# Designing a minibinder against sigma-70

The target was RNA polymerase subunit sigma-70 from Turicibacter.

Target sequence: MELEKVIQVVLTTDKQAYEQIIKRYYSSIYHYVYQQVGDVEVSKELCQDIFFEAYRSLKRYNSKKASFQTWLYKIANYRCIDYLRSKAYQQRTFDGEDELETLSESSDDALTRLIKEEKAQKINQLMRTCLKPKYERIMRYYFYADLSPQEIAILEKTSVKTIYTIIKRSLDKLKIALGGDCHE

Starting binder: DKEEEKRAKDKRKLWRKIEKLIKEGKITYKEIYKKLKKFADKHNPSEEILEIYYSIFKIELEEYKKKQ

A model of the two together, with the target as the first chain:
């Protein structure tokens, strides 16, 4: 059944049809969330919150403005940012920073995966501390979602030219922060 | 407020329990639904919320069974 027909059925006749939407998008949303939070159990919980928020907001979805996947990534992005800025996440992240400095690269198996995961956590921390909320949203779409700058422009109600400028400025800030302290 | 904080706390505890049981292969679809229904009876969320939670746990249990 085509997506727009499923949405119409969910809104009018059969709420259980929403499961078809969850099945279609769950894997992509989970992967997007996990790339940012790095914790299996938290990522599953956030996915549940994301699909619940999408269900509550389903009447507001406008297929003429954006694809459903693009619209769903907006909801996912706001939930991820809320979590990544929470005190609970900040406490966990600080406890793990010293482990990054003690790792040495020696194999291509579990150690390589740990190094990639810890680098992603550092980038997430820098985005949180060095970027304003709008810039952080845009960069997370750019890095982790399969969204074009045109799709990001629609979500942020901002010109495509401005999106490219924000991406460039944010990359410059992150490069400086990776080489030293961030100048808020 | 306090009632919303209690609901969030109970939800987190239930989710962790269901996730653990799925990982151990010790829970069926019926048992998942029963636990969610009990949570719904206590906290009175909408039926839509219950069905969404159940659908997500069904997907997770299906993924676990495929890996076995």
């Amino acid at each position: 059944m085509e997506l727009e027909k499923v949405i119409q059925v969910v809104l009018t006749t059969d709420k259980q049809a929403y499961e078809q939407i969850i099945k279609r998008y769950y894997s992509s949303i989970y992967h997007y969330v996990y790339q940012q939070v790095g914790d299996v159990e938290v990522s599953k919980e956030l996915c549940q919150d994301i699909f619940f928020e999408a269900y509550r907001s389903l009447k507001r979805y406008n297929s003429k403005k954006a694809s459903f996947q693009t619209w769903l990534y907006k909801i996912a992005n706001y939930r991820c940012i809320d979590y990544l800025r929470s005190k609970a996440y900040q406490q966990r992240t600080f406890d793990g920073e010293d482990e990054l400095e003690t790792l040495s690269e020696s194999s291509d198996d579990a150690l390589t995966r740990l190094i990639k995961e810890e680098k992603a956590q550092k980038i997430n921390q820098l985005m949180r501390t060095c970027l304003k909320p709008k810039y952080e949203r845009i960069m997370r779409y750019y890095f982790y979602a399969d969204l074009s700058p045109q799709e990001i422009a629609i979500l942020e109600k901002t010109s495509v030219k401005t999106i490219y400028t924000i991406i460039k400025r944010s990359l410059d800030k992150l490069k400086i922060a990776l080489g030293g302290d961030c100048h808020e | 407020d306090k009632e919303e904080e209690k609901r969030a706390k109970d939800k987190r505890k239930l989710w962790r329990k269901i996730e653990k049981l799925i990982k151990e292969g010790k829970i069926t679809y019926k048992e998942i639904y029963k636990k969610l229904k009990k949570f719904a009876d206590k906290h009175n969320p909408s039926e839509e919320i219950l069905e969404i939670y159940y659908s997500i746990f069904k997907i997770e249990l299906e993924e676990y069974k495929k890996k076995q």

All structures and effects of substitutions described here were computational predictions, not measurements.

## The binder's third helix

The first variant changed I to L at position 56 and E to P at position 60, and predicted binding was weaker. Neither it nor the starting design docked convincingly, so contacts offered no explanation, although proline may have disrupted helix 3.

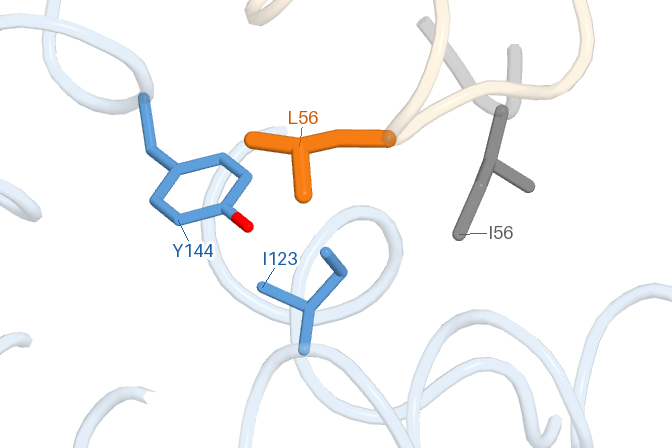
I to L at position 56 near target I123 and Y144, with the old binder laid onto the new pose (old side chain gray, new orange, target blue). These views use one predicted model apiece and draw its polar contacts as dashes; only those that persist from model to model count as bonds in the text.

Again from the starting design, I to F at position 49 and I to Y at position 59 made predicted binding much stronger. The binder now settled into a defined site, with F49 against target F52 and Y59 against target I22, K23 and Y26. Either ring, or both, could have anchored the helix by offering a broader surface than isoleucine. This variant became the current lead.

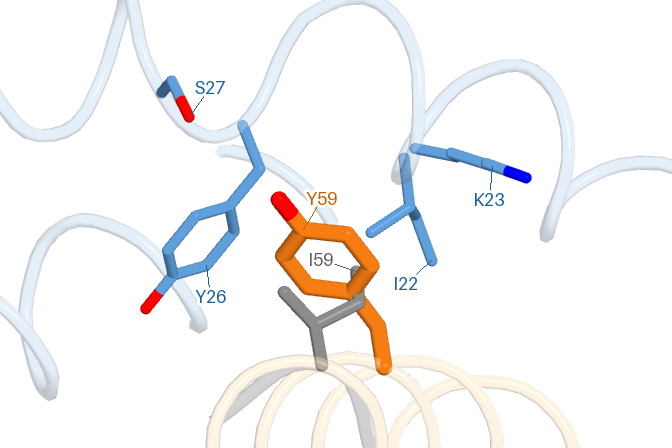
I to Y at position 59, with target I22, K23, Y26 and S27.

## Charges and packing along helices 1 and 3

R to Y at position 16, F to D at position 57 and K to R at position 58 had a strongly negative predicted effect. In the current lead, R16 on helix 1 paired with target E45, while on helix 3 F57 lay against target Q48 and K58 paired with target E19. The variant could not be placed reliably. Losing a positive charge and adding a negative one near an acidic surface was a plausible cause.

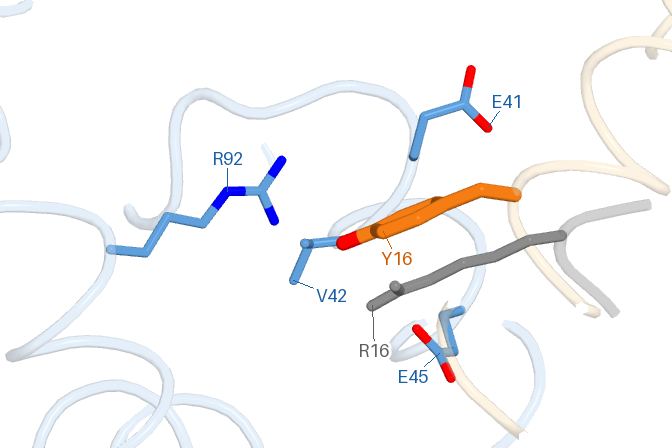
R to Y at position 16, overlaid on the earlier pose, with target E41, E45 and R92.

Predicted binding was also far weaker with E to Q at position 48, Y to R at position 59 and E to R at position 60. Binder E48 had rested on target Y55, and binder E60 had hydrogen-bonded to target Y26 and Q48. No dependable binding mode remained, perhaps because arginine was a poor replacement for the ring of binder Y59.

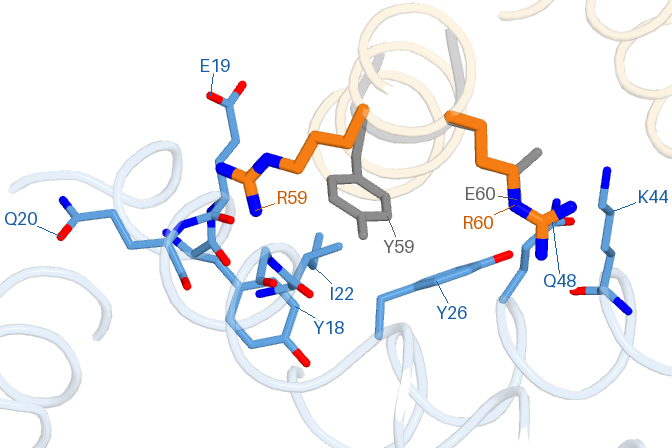
Y to R at position 59 and E to R at position 60, overlaid on the earlier pose, with target I22, K23, Y26 and Q48.

A variant with K to E at position 30, E to D at position 48 and I to V at position 52 was predicted to bind more tightly. The shorter D48 stayed against target Y55 and added a salt bridge to target K15. V52 kept target F52 and Y55 but gave up Y18, while position 30, on helix 2, had no lasting contact either way. Binder E62 also paired with target K23, so better charge pairing may have contributed. All three substitutions entered the current lead.

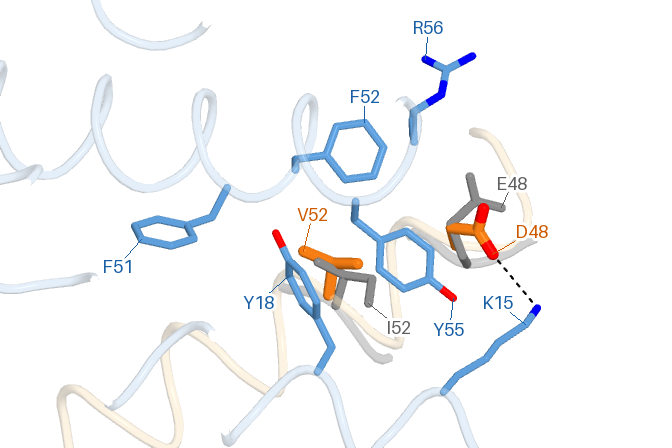
I to V at position 52 and E to D at position 48, with target K15, Y18, F52 and Y55.

## Around target Q48 and F52

K to R at position 11, E to D at position 47 and F to L at position 57 weakened predicted binding sharply. Position 11 traded a salt bridge with target D49 for contact with target F52, and L57 lost hold of target Q48. Position 47 still only grazed target K15. Binder R12 switched from target E45 to D49, and binder F49 left target F52, suggesting a wider disturbance.

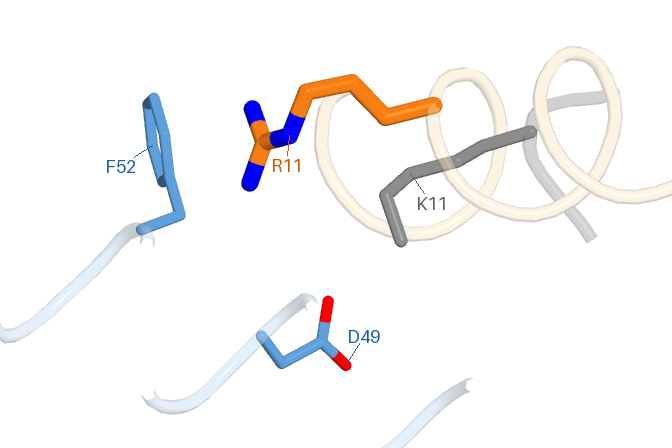
K to R at position 11, with target D49 and F52.

For D to E at position 48, V to I at position 52 and F to Q at position 57, the predicted effect was strongly negative. The binder lost its defined placement, including the bridge from D48 to target K15. Since an earlier design had docked with E48 and I52, suspicion fell on removing the F57 ring from target Q48, though that substitution was not tested alone.

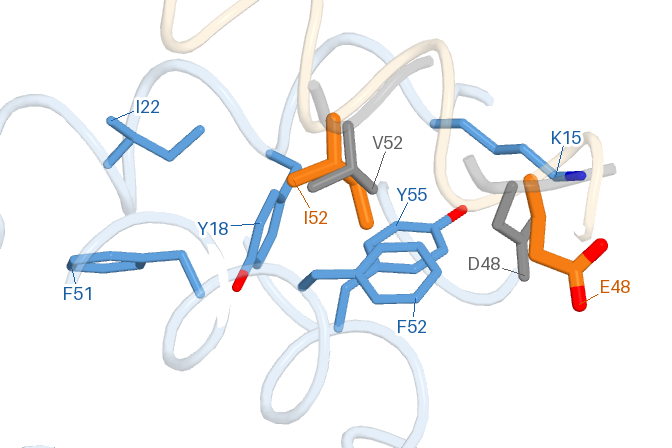
V to I at position 52 and D to E at position 48, overlaid on the earlier pose, with target K15, F52 and Y55.

With R to Y at position 12, F to V at position 57 and E to T at position 62, the design was predicted to bind much more weakly. Y12 touched target E45 without the former salt bridge, V57 fell short of target Q48, and T62 lost the pairing with target K23. Any of these losses could have mattered.

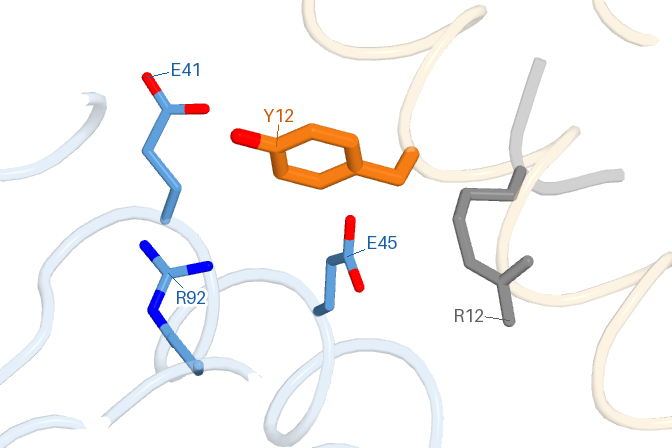
R to Y at position 12, with target E41, E45 and R92.

P to L at position 45, Y to N at position 53 and S to G at position 55 had a large positive predicted effect. Binder Y53 had leaned on target Q48 and F52 and hydrogen-bonded to target D49, whereas N53 merely brushed Q48. Loop position 45 stayed off the target, and position 55 remained marginal.

These local contacts did not explain the gain, but smaller side chains may have let the helices reseat. Binder V52 reached target F51, binder R16 paired with target E41, and binder K11 left target D49 to hydrogen-bond with Q48, although binder F49 loosened from target F52. This variant became the current lead.

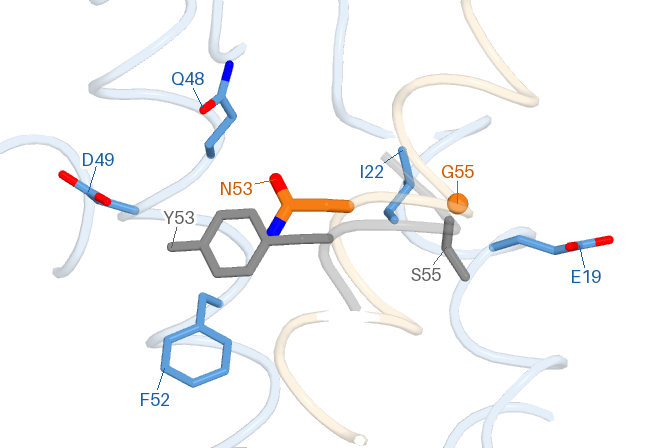
Y to N at position 53 and S to G at position 55, with target E19, I22, Q48, D49 and F52.

## Helix 1 against target E41 and K44

K to L at position 11, E to D at position 19 and N to Y at position 53 left predicted binding far weaker. D19 preserved the salt bridge to target K44, and Y53 again covered target Q48 and F52. However, binder positions 11 and 15 both lost their hydrogen bonds to target Q48, which the restored packing apparently could not offset.

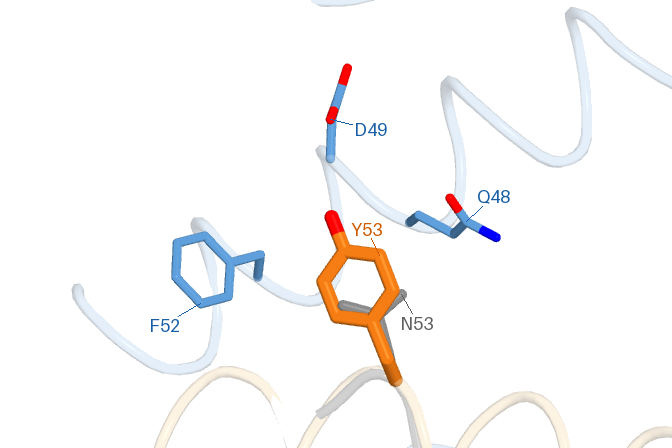
N to Y at position 53, with target Q48, D49 and F52.

The predicted effect of R to Y at position 16, E to Q at position 19 and N to Q at position 53 was strongly negative. Y16 and Q19 still touched target E41 and K44, respectively, but being neutral they formed no salt bridges. Q53 pressed on target Q48, from which binder K11 withdrew. Contact without complementary charge seemed insufficient here.

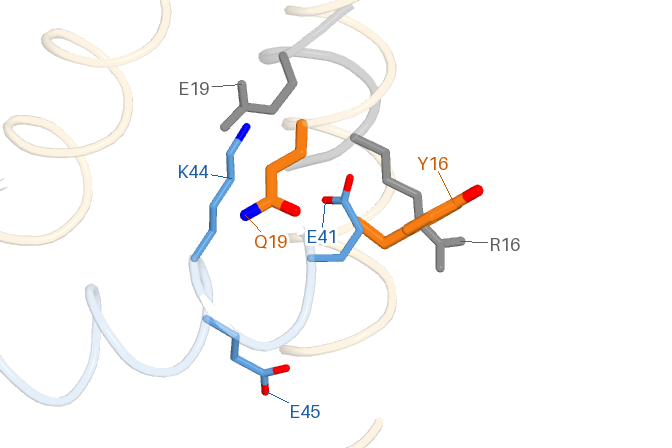
R to Y at position 16 and E to Q at position 19, with target E41, K44 and E45.

## The edges of the interface

D to E at position 48, E to Q at position 51 and Y to R at position 64 left predicted binding about the same. E48 still rested on target Y55 but lost the hydrogen bond to it and the bridge to target K15. Position 51, previously just skimming target Q16, now touched K15 and hydrogen-bonded to Y55, possibly compensating. Position 64 stayed clear of the target, and the current lead was retained.

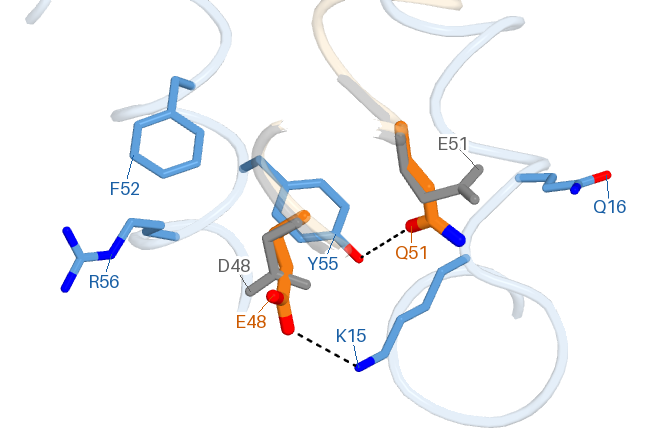
D to E at position 48 and E to Q at position 51, with target K15, Q16 and Y55.

A variant carrying R to E at position 16, E to R at position 19 and F to L at position 49 was predicted to bind far more weakly. E16 disengaged from target E41, and R19 put a positive charge beside target K44. L49 made fuller contact with target F52, leaving the reversed charges as the likelier cause.

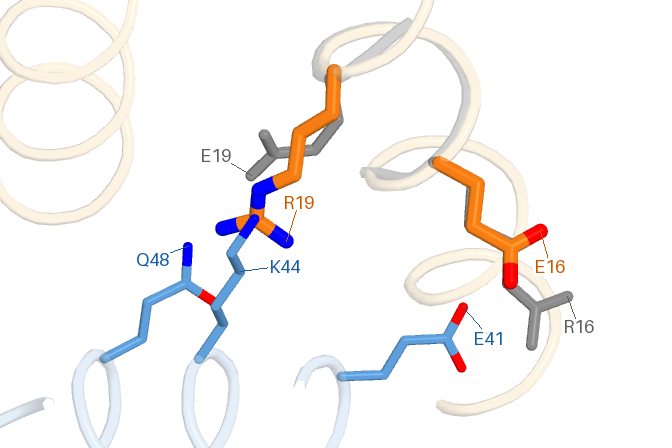
E to R at position 19 and R to E at position 16, with target E41, K44 and Q48.

W to F at position 15, E to R at position 51 and E to F at position 60 had a roughly neutral predicted effect. F15 stayed against target Q48 but lacked tryptophan's hydrogen-bond donor. R51 engaged target K15 and Y55 as binder D48 lost its salt bridge, and F60 settled onto target Y26. Gains and losses may have cancelled, and the substitutions were not kept.

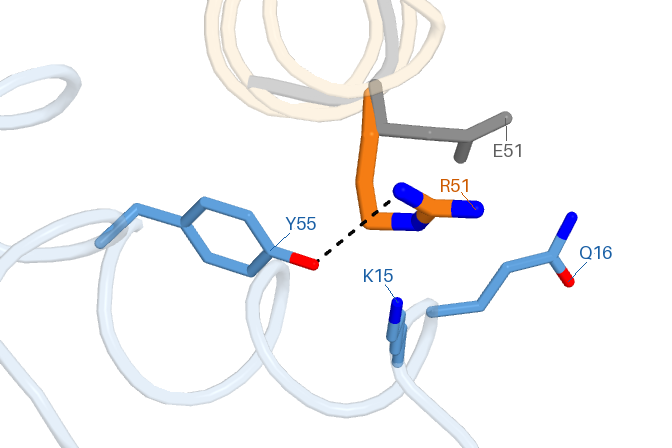
E to R at position 51, with target K15, Q16 and Y55.

Predicted binding was weaker after R to K at position 12, R to K at position 16 and D to Y at position 48. Despite keeping their charge, the lysines lost the bridges to target E45 and E41, perhaps for want of arginine's reach. Y48 spread across target F52, Y55 and R56 but gave up aspartate's polar bonds to target K15 and Y55.

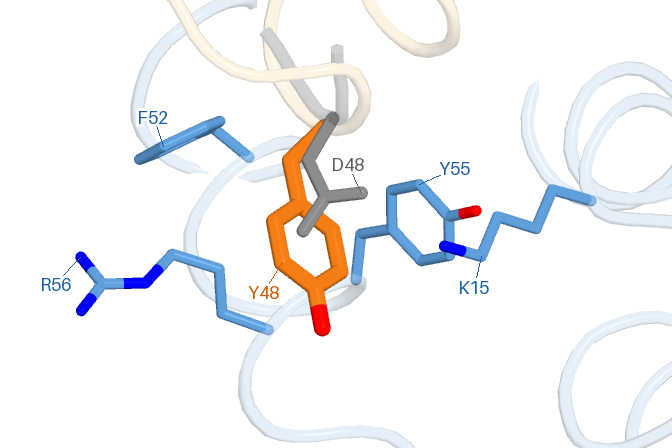
D to Y at position 48, with target K15, F52, Y55 and R56.

## The interface as a whole

The best design was the variant that introduced L45, N53 and G55 while carrying forward E30, D48, F49, V52 and Y59. Its interface was modelled with confidence, and it was predicted to bind far more tightly than the starting design.

Final binder: DKEEEKRAKDKRKLWRKIEKLIKEGKITYEEIYKKLKKFADKHNLSEDFLEVNYGIFKYELEEYKKKQ

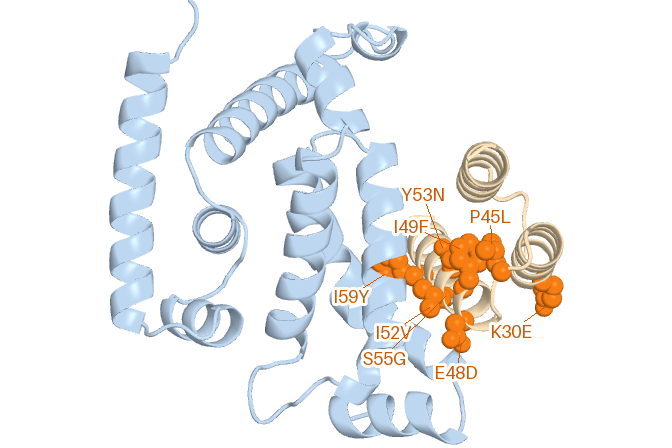
The final complex, with the target pale blue, the binder pale orange and side chains that differ from the start as orange spheres.

On binder helix 3, the predictions favored a nonpolar strip: V52 among target Y18, F51, F52 and Y55, I56 against target I22, Y26 and Q48, and the Y59 ring on target K23 and Y26. Around it, binder D48, K58 and E62 paired with target K15, E19 and K23, respectively, although the first pair seemed dispensable when position 51 engaged that patch.

On helix 1, they favored arginines at positions 12 and 16 facing target E45 and E41, glutamate at 19 facing target K44, and hydrogen-bond donors at 11 and 15 for target Q48, though the donor at 15 appeared replaceable.

The predictions argued against neutralizing or reversing the helix 1 charges, enlarging binder N53, or replacing binder F57, even though that ring was not among the main final contacts. Because substitutions always came in groups, each of these preferences remained an inference.